User: The target is a mobilization protein from Streptomycetaceae: MGGEADDRAPRAQQSPSQPAFPDRKPRRRTRNPSQRTHKTTTRLSDTEKTEITAAAKQRAVTVARFLAAAGLAVARGSTTVHTNEQLDAAIDELAALRTAISRVGNNINQIAFVYNAGGQPRPGELDRALTTLTRVLTRVDDAADTLVKKRL

The starting design is a 68-residue minibinder: MRRRRRGRRRFRLKLILLKLFLKILSKFIKKGDYNPKEILIIIGILLILLYLLLIILIIKLEKEEEEQ

The two are predicted to dock like this:
Amino acid sequence: MGGEADDRAPRAQQSPSQPAFPDRKPRRRTRNPSQRTHKTTTRLSDTEKTEITAAAKQRAVTVARFLAAAGLAVARGSTTVHTNEQLDAAIDELAALRTAISRVGNNINQIAFVYNAGGQPRPGELDRALTTLTRVLTRVDDAADTLVKKRL
Amino acid sequence: MRRRRRGRRRFRLKLILLKLFLKILSKFIKKGDYNPKEILIIIGILLILLYLLLIILIIKLEKEEEEQ
């Protein structure tokens, strides 16, 4: 009577113990196994996944490798963290430019009112409005460059 | 990344063209060689478009901040 009471496989084996999890692991089977023995998971929104996947692909690395590299860079004192302060500063700048556009709009309305009333607006008021608009466009471009320019 | 870069280049090109157009328009206004009604209409349309652009950009940034 062979006494192999090994319950290890029937019960635990339905819980895939060894070979069930890493179908794809053989490809990445830890070419650096001695240094990467820990696994951490995170959840990403659709937008976050799209951006991170594209960045990893551009660097020819996996998403997991890219995340590890980015986390290490920040931990080592890099300034790669996009900050709410940077976003707030850009929002404040754009709101100020929106206000400047509204002031130009008010000036344009006053000029139009003078013409419709049969008067003559002062020379140079239109030119000054266009100069302000050009300055606003330049500041919009600068704000966009600041936000899109990577901080790695 | 290629897709983002292409759309961004078109946006920057549009800004450059608009700045050039404003400079040309300012040159004509300085010479006094313009129709006031047409200039006011053009500027009004540009102001509306710029105002909407800034609103859209602010909304996008606020959305990005909320996703953090």

Where does it sit?

Advisor: Its two helices lie along a largely helical site, where the target offers leucines and isoleucines bordered by charged residues. All structures and binding outcomes here are computed rather than measured. Each trial makes one mutation in the template, the best design so far.

User: Might Arg4Val be expected to bind more poorly?

Advisor: No; binding should be similar. Neither side chain keeps a target contact at this spot early in the binder's first helix.

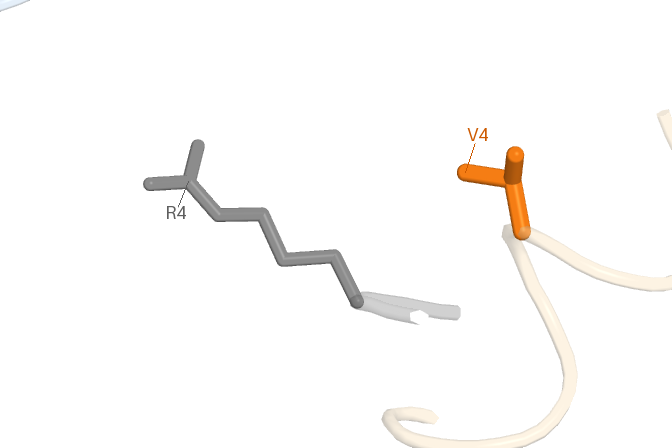
Arg4Val, with the old side chain gray and the new orange; target residues, blue when drawn, are out of range. Only one of the repeated predictions is pictured each time, with dashes for its possible hydrogen bonds; the text counts only contacts that most of the models share.

User: What is the expected effect of Lys23Phe?

Advisor: Essentially none is expected. Both residues at this first-helix position stay largely clear of the target.

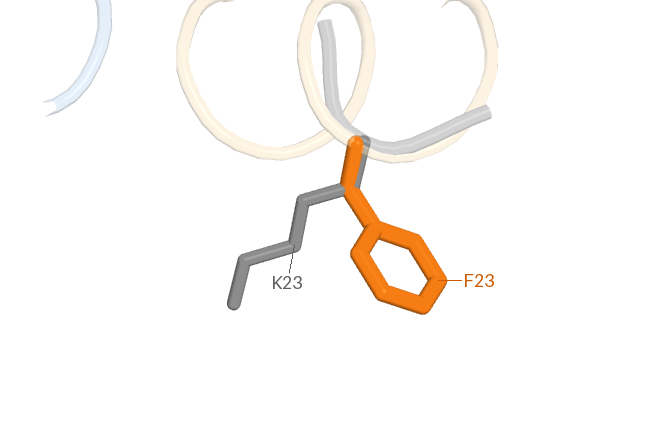
Lys23Phe, with no target residue near enough to draw.

User: Is Leu40Gln likely to gain or lose affinity?

Advisor: Likely to lose a great deal. This second-helix leucine nestles against target Ile108, Ile111 and Ala112. Glutamine yields no reliable pose, plausibly because its polar amide suits that greasy patch poorly.

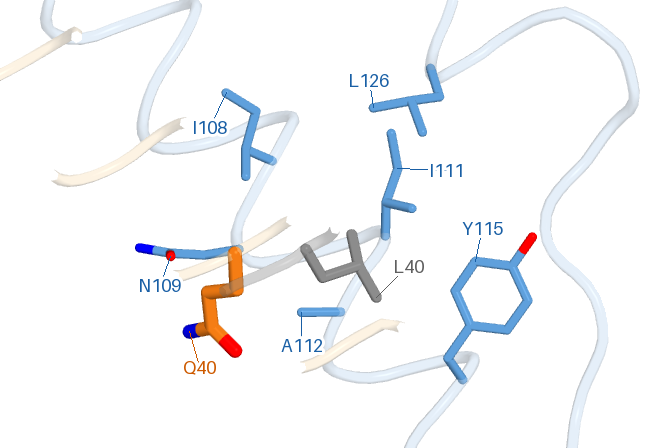
Leu40Gln beside target Ile108, Ile111 and Ala112.

User: Does Glu62Asp bind more tightly or more loosely than the template?

Advisor: More loosely, by prediction. Glutamate, late in the second helix, rests on target Ile91. Aspartate only grazes target Ile91 and Arg24, suggesting that it is too short to pack well.

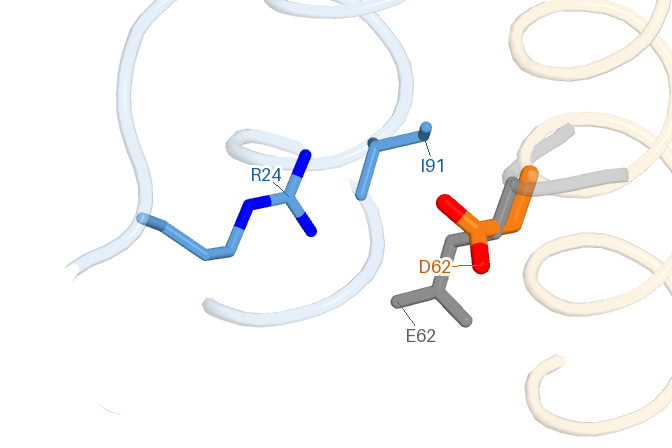
Glu62Asp with target Arg24 and Ile91.

User: Tell me whether Leu47Phe gains or loses affinity.

Advisor: It loses much of its predicted affinity. Midway along the second helix, leucine fits among target Ile101, Val104, Ile108 and Leu133. The variant cannot be placed confidently; its ring is probably too bulky.

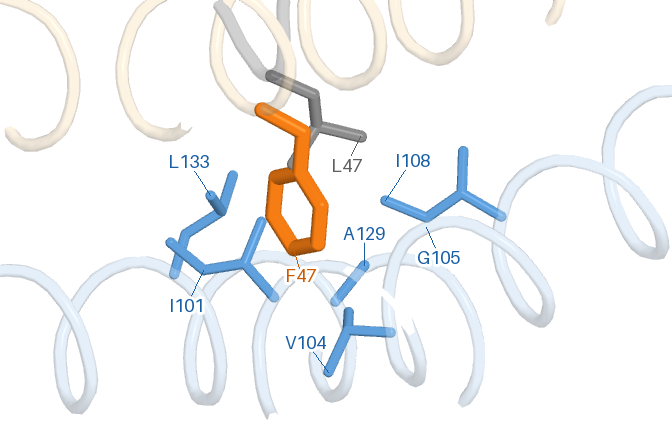
Leu47Phe among target Ile101, Val104, Ile108 and Leu133.

User: Might Lys23Tyr weaken binding?

Advisor: No; similar binding is expected. Like lysine and phenylalanine, tyrosine finds no lasting partner on the target.

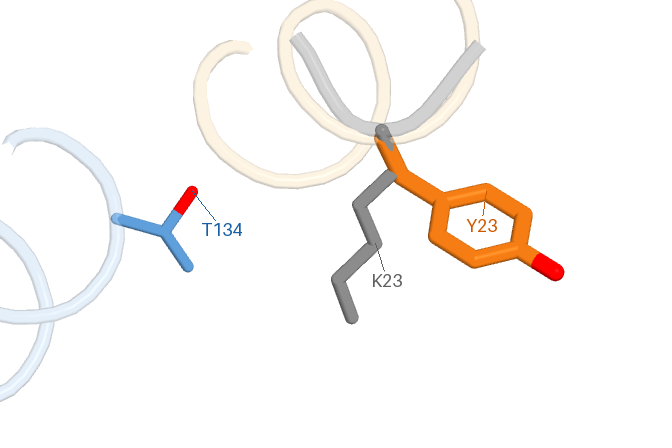
Lys23Tyr near target Thr134.

User: What should Ser26Lys do to binding?

Advisor: It is expected to enhance binding, and the variant becomes the template. In the first helix, serine hydrogen-bonds to target Asp127, whereas lysine lies against target Leu137, and the pose shifts. Binder Leu15 trades target Asp141 for Leu147 and Val148, and binder Leu18 gains target Val140. Binder Arg12 loses its salt bridges to target Asp141 and Asp145, a cost the added hydrophobic packing may outweigh.

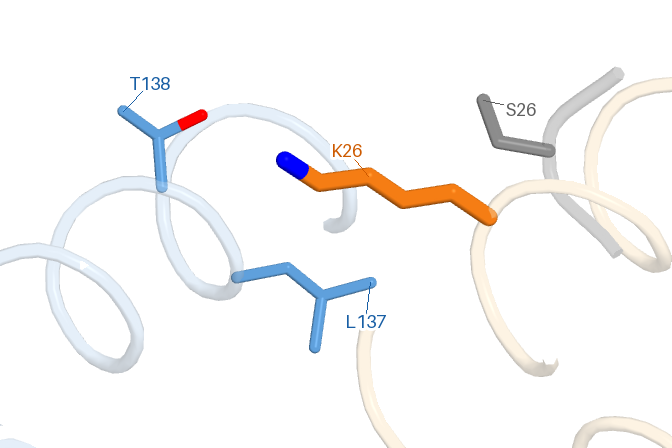
Ser26Lys with target Leu137 and Thr138.

User: Assess whether Arg12Ile gains or loses affinity.

Advisor: Likely neither; predicted affinity holds. This first-helix arginine now lacks a stable target contact, as does isoleucine. Binder Arg8 gains a hydrogen bond to the backbone of target Arg151, without evident benefit.

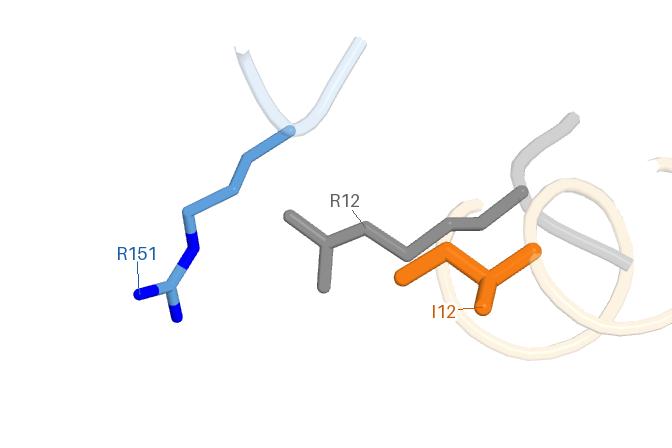
Arg12Ile near target Arg151.

User: Is binding tighter or looser with Gln68Pro?

Advisor: Looser, as modelled. The binder's terminal glutamine hydrogen-bonds to the backbone of target His82. Proline instead bonds through its own backbone to target Arg76, while binder Glu64 leaves target Leu87, apparently a poor exchange.

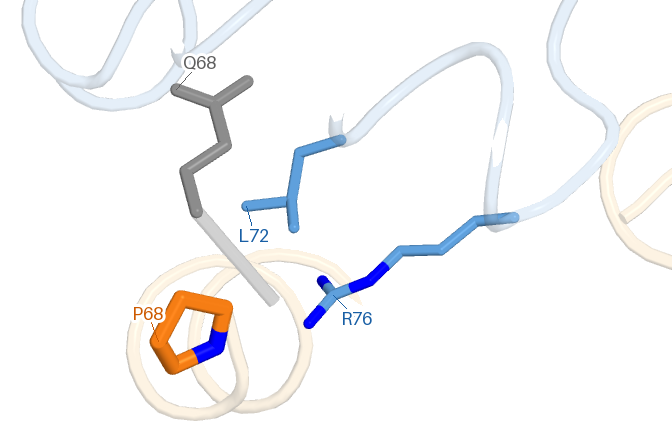
Gln68Pro with target Leu72 and Arg76.

User: Does Met1Ser gain or lose affinity?

Advisor: It gains predicted affinity, so Ser1 joins Lys26 in the template. Methionine at the binder's tip holds no steady contact, and serine merely brushes target Ala75. So faint a contact does not explain the gain.

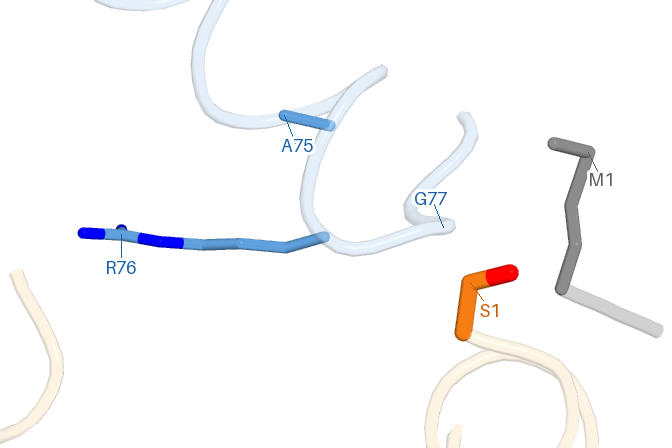
Met1Ser near target Ala75, Arg76 and Gly77.

User: Might Gly44Gln bind more poorly?

Advisor: Yes, poorer binding is expected. This second-helix glycine skims target Ile108 and Asn109. Glutamine hydrogen-bonds to that asparagine, but binder Leu40 loses target Leu126, binder Arg4 loses target Arg76, and binder Tyr51 moves from target Ser102 to Ile101. The added bulk may disturb the fit.

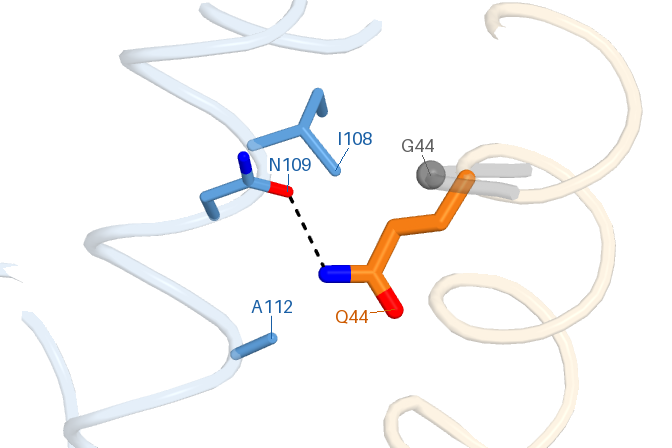
Gly44Gln beside target Ile108, Asn109 and Ala112.

User: What effect is expected from Gln68Thr?

Advisor: It is expected to diminish binding. Threonine hydrogen-bonds to target Asn84 in place of His82. Both replacements at this position give up the His82 bond, suggesting that glutamine's reach matters.

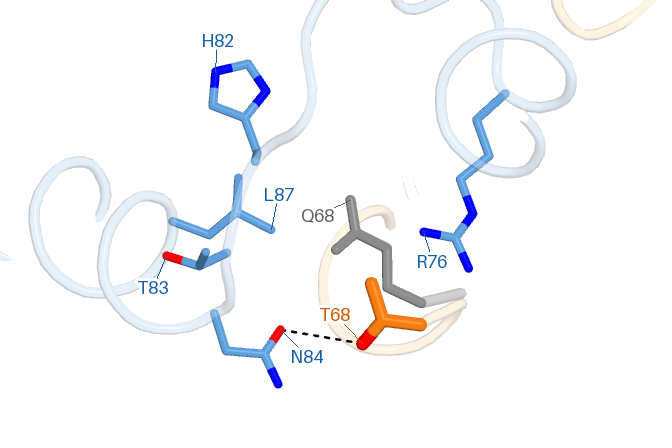
Gln68Thr with target His82, Thr83 and Asn84.

User: Is Glu65Lys likely to raise or lower affinity?

Advisor: Neither; computed affinity holds, and the template keeps glutamate. Near the second helix's end, lysine retains target Leu87, adds Asn84 and turns a like-charge encounter with Asp88 into a salt bridge. However, binder Arg4 and Glu67 lose target Arg76, perhaps cancelling the benefit.

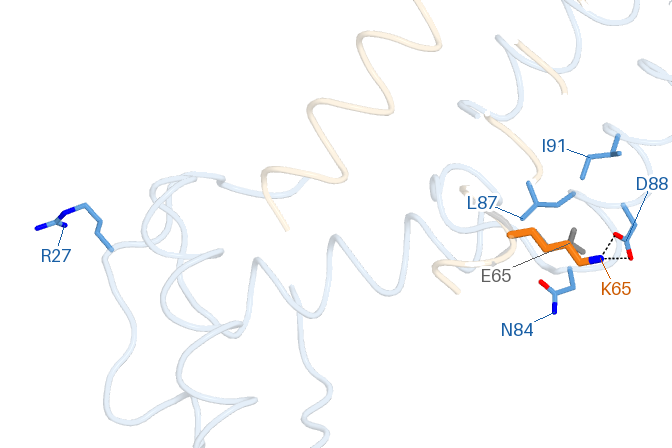
Glu65Lys with target Asn84, Leu87 and Asp88.

User: Does Leu47Ile bind more tightly or more loosely?

Advisor: More loosely, the prediction says. Leucine now touches target Ile101 and Leu133; isoleucine keeps Leu133 but swaps Ile101 for Val104, Gly105 and Ile108. The pose shifts, restoring binder Arg12's salt bridges but parting binder Arg4 and Phe11 from target Arg76 and Leu152, respectively. Given the phenylalanine result too, shape seems to matter beyond hydrophobicity.

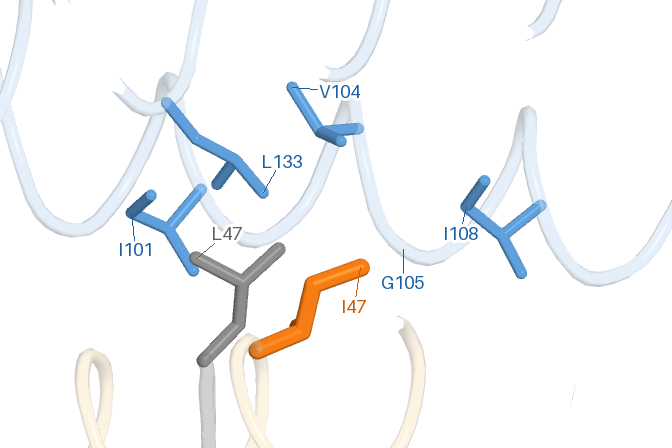
Leu47Ile among target Ile101, Val104, Gly105, Ile108 and Leu133.

User: Tell me whether Glu65Tyr gains or loses affinity.

Advisor: It loses predicted affinity. Tyrosine keeps target Leu87 and adds Arg29 and Asn84, but the binder moves. Despite new contacts elsewhere, its Phe11 leaves target Leu152, and its Leu15 leaves target Leu147 and Val148. Since lysine is tolerated, this rearrangement is a likelier cause than losing the negative charge.

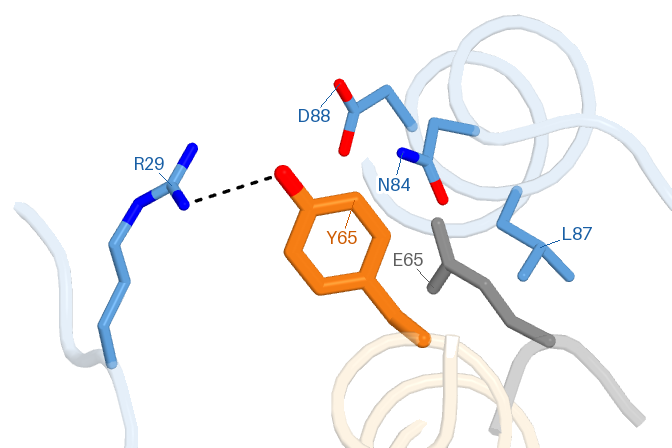
Glu65Tyr with target Arg29, Asn84, Leu87 and Asp88.

User: Might Gly32Lys weaken binding?

Advisor: No; modelled binding is similar. At the first helix's end, glycine lightly touches target Leu126 and Leu130. Lysine settles against Leu130 without clear advantage, so glycine stays.

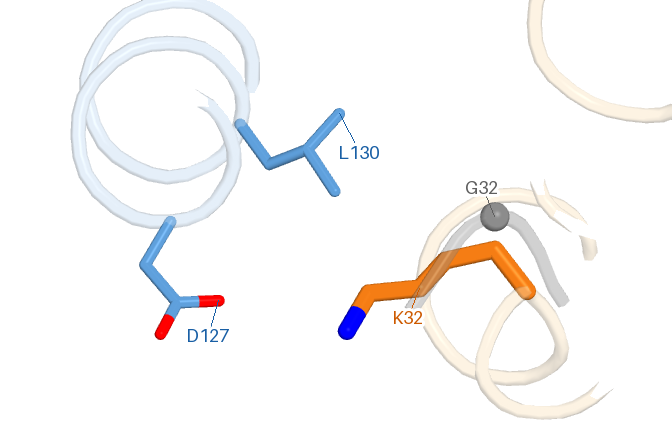
Gly32Lys beside target Asp127 and Leu130.

User: Briefly, what should Leu61Ala do?

Advisor: It is expected to diminish binding sharply. This second-helix leucine covers target Ala90 and Ile91. Alanine touches target Ile91 and Leu147 but probably leaves hydrophobic space unfilled. Binder Phe11 also loses target Leu152, and binder Glu67 its backbone bond to target Arg76.

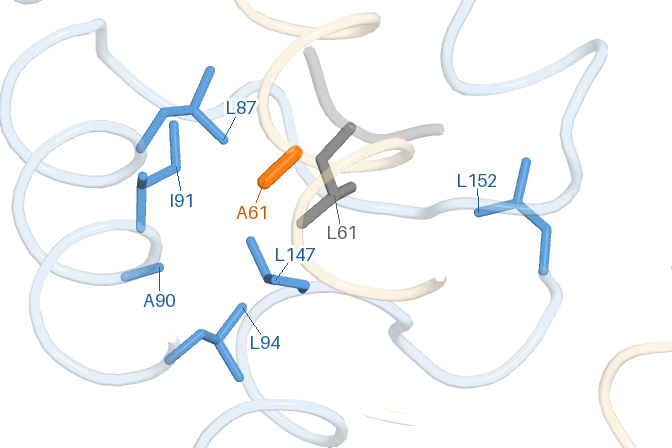
Leu61Ala among target Ala90, Ile91, Leu147 and Leu152.

User: Assess whether Ile58Val gains or loses affinity.

Advisor: A loss is predicted. In the second helix, isoleucine spans target Leu94, Ala95 and Arg98. Valine, one carbon smaller, misses Arg98, while binder Leu54 trades target Leu97 for Val140 and binder Arg4 leaves target Arg76. The extra carbon appears to help seat the helix.

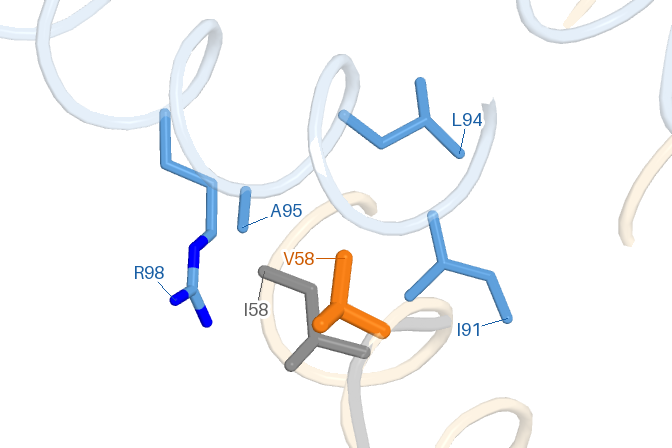
Ile58Val with target Leu94, Ala95 and Arg98.

User: Is Arg4Ser a tighter or looser binder than the template?

Advisor: Looser, by prediction. Arginine now lies against target Arg76 despite their like charges. Serine keeps no contact, and the pose shifts: binder Phe11 and Leu15 lose their hold around target Leu147, Val148 and Leu152, though other contacts form. Valine may be harmless in the starting design because Arg4 has no contact to lose there.

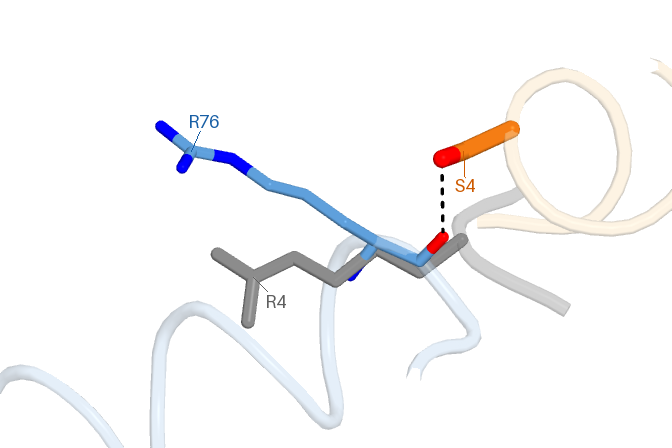
Arg4Ser near target Arg76.

User: Which design is best overall?

Advisor: The one carrying Met1Ser and Ser26Lys, with a confidently modelled interface and far better predicted binding than the start: SRRRRRGRRRFRLKLILLKLFLKILKKFIKKGDYNPKEILIIIGILLILLYLLLIILIIKLEKEEEEQ

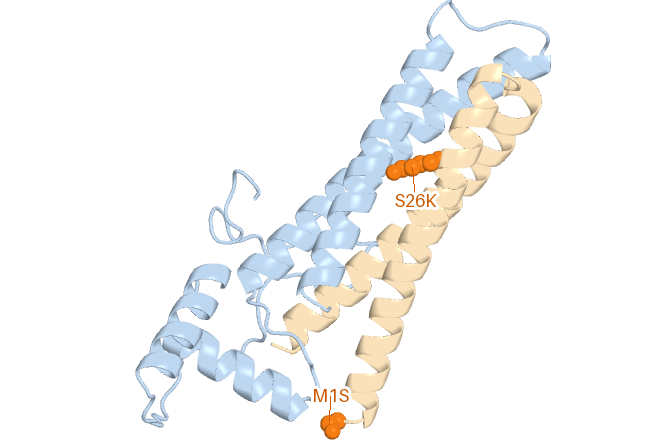
The final complex, target pale blue and binder pale orange, with changed side chains as orange spheres.

User: What does this target want from a binder?

Advisor: The predictions favor a closely fitted aliphatic face on the binder's second helix: Leu40, Leu47, Ile58 and Leu61, running along the target from Ala112 to Ala90. They also prefer glycine at binder position 44, and the reach of Glu62 and Gln68.

On the first helix they favor Lys26, with a pose that sets binder Leu15 and Leu18 on hydrophobic target residues, and Arg4 once it meets target Arg76. Binder Ser1 helps for unclear reasons, while positions 12, 23 and 32 tolerate the replacements tried.

They argue against a polar residue at binder position 40, a ring or altered branching at 47, smaller side chains at 58 and 61, and tyrosine at 65. A new hydrogen bond or salt bridge does not assure a predicted gain when packing is lost elsewhere.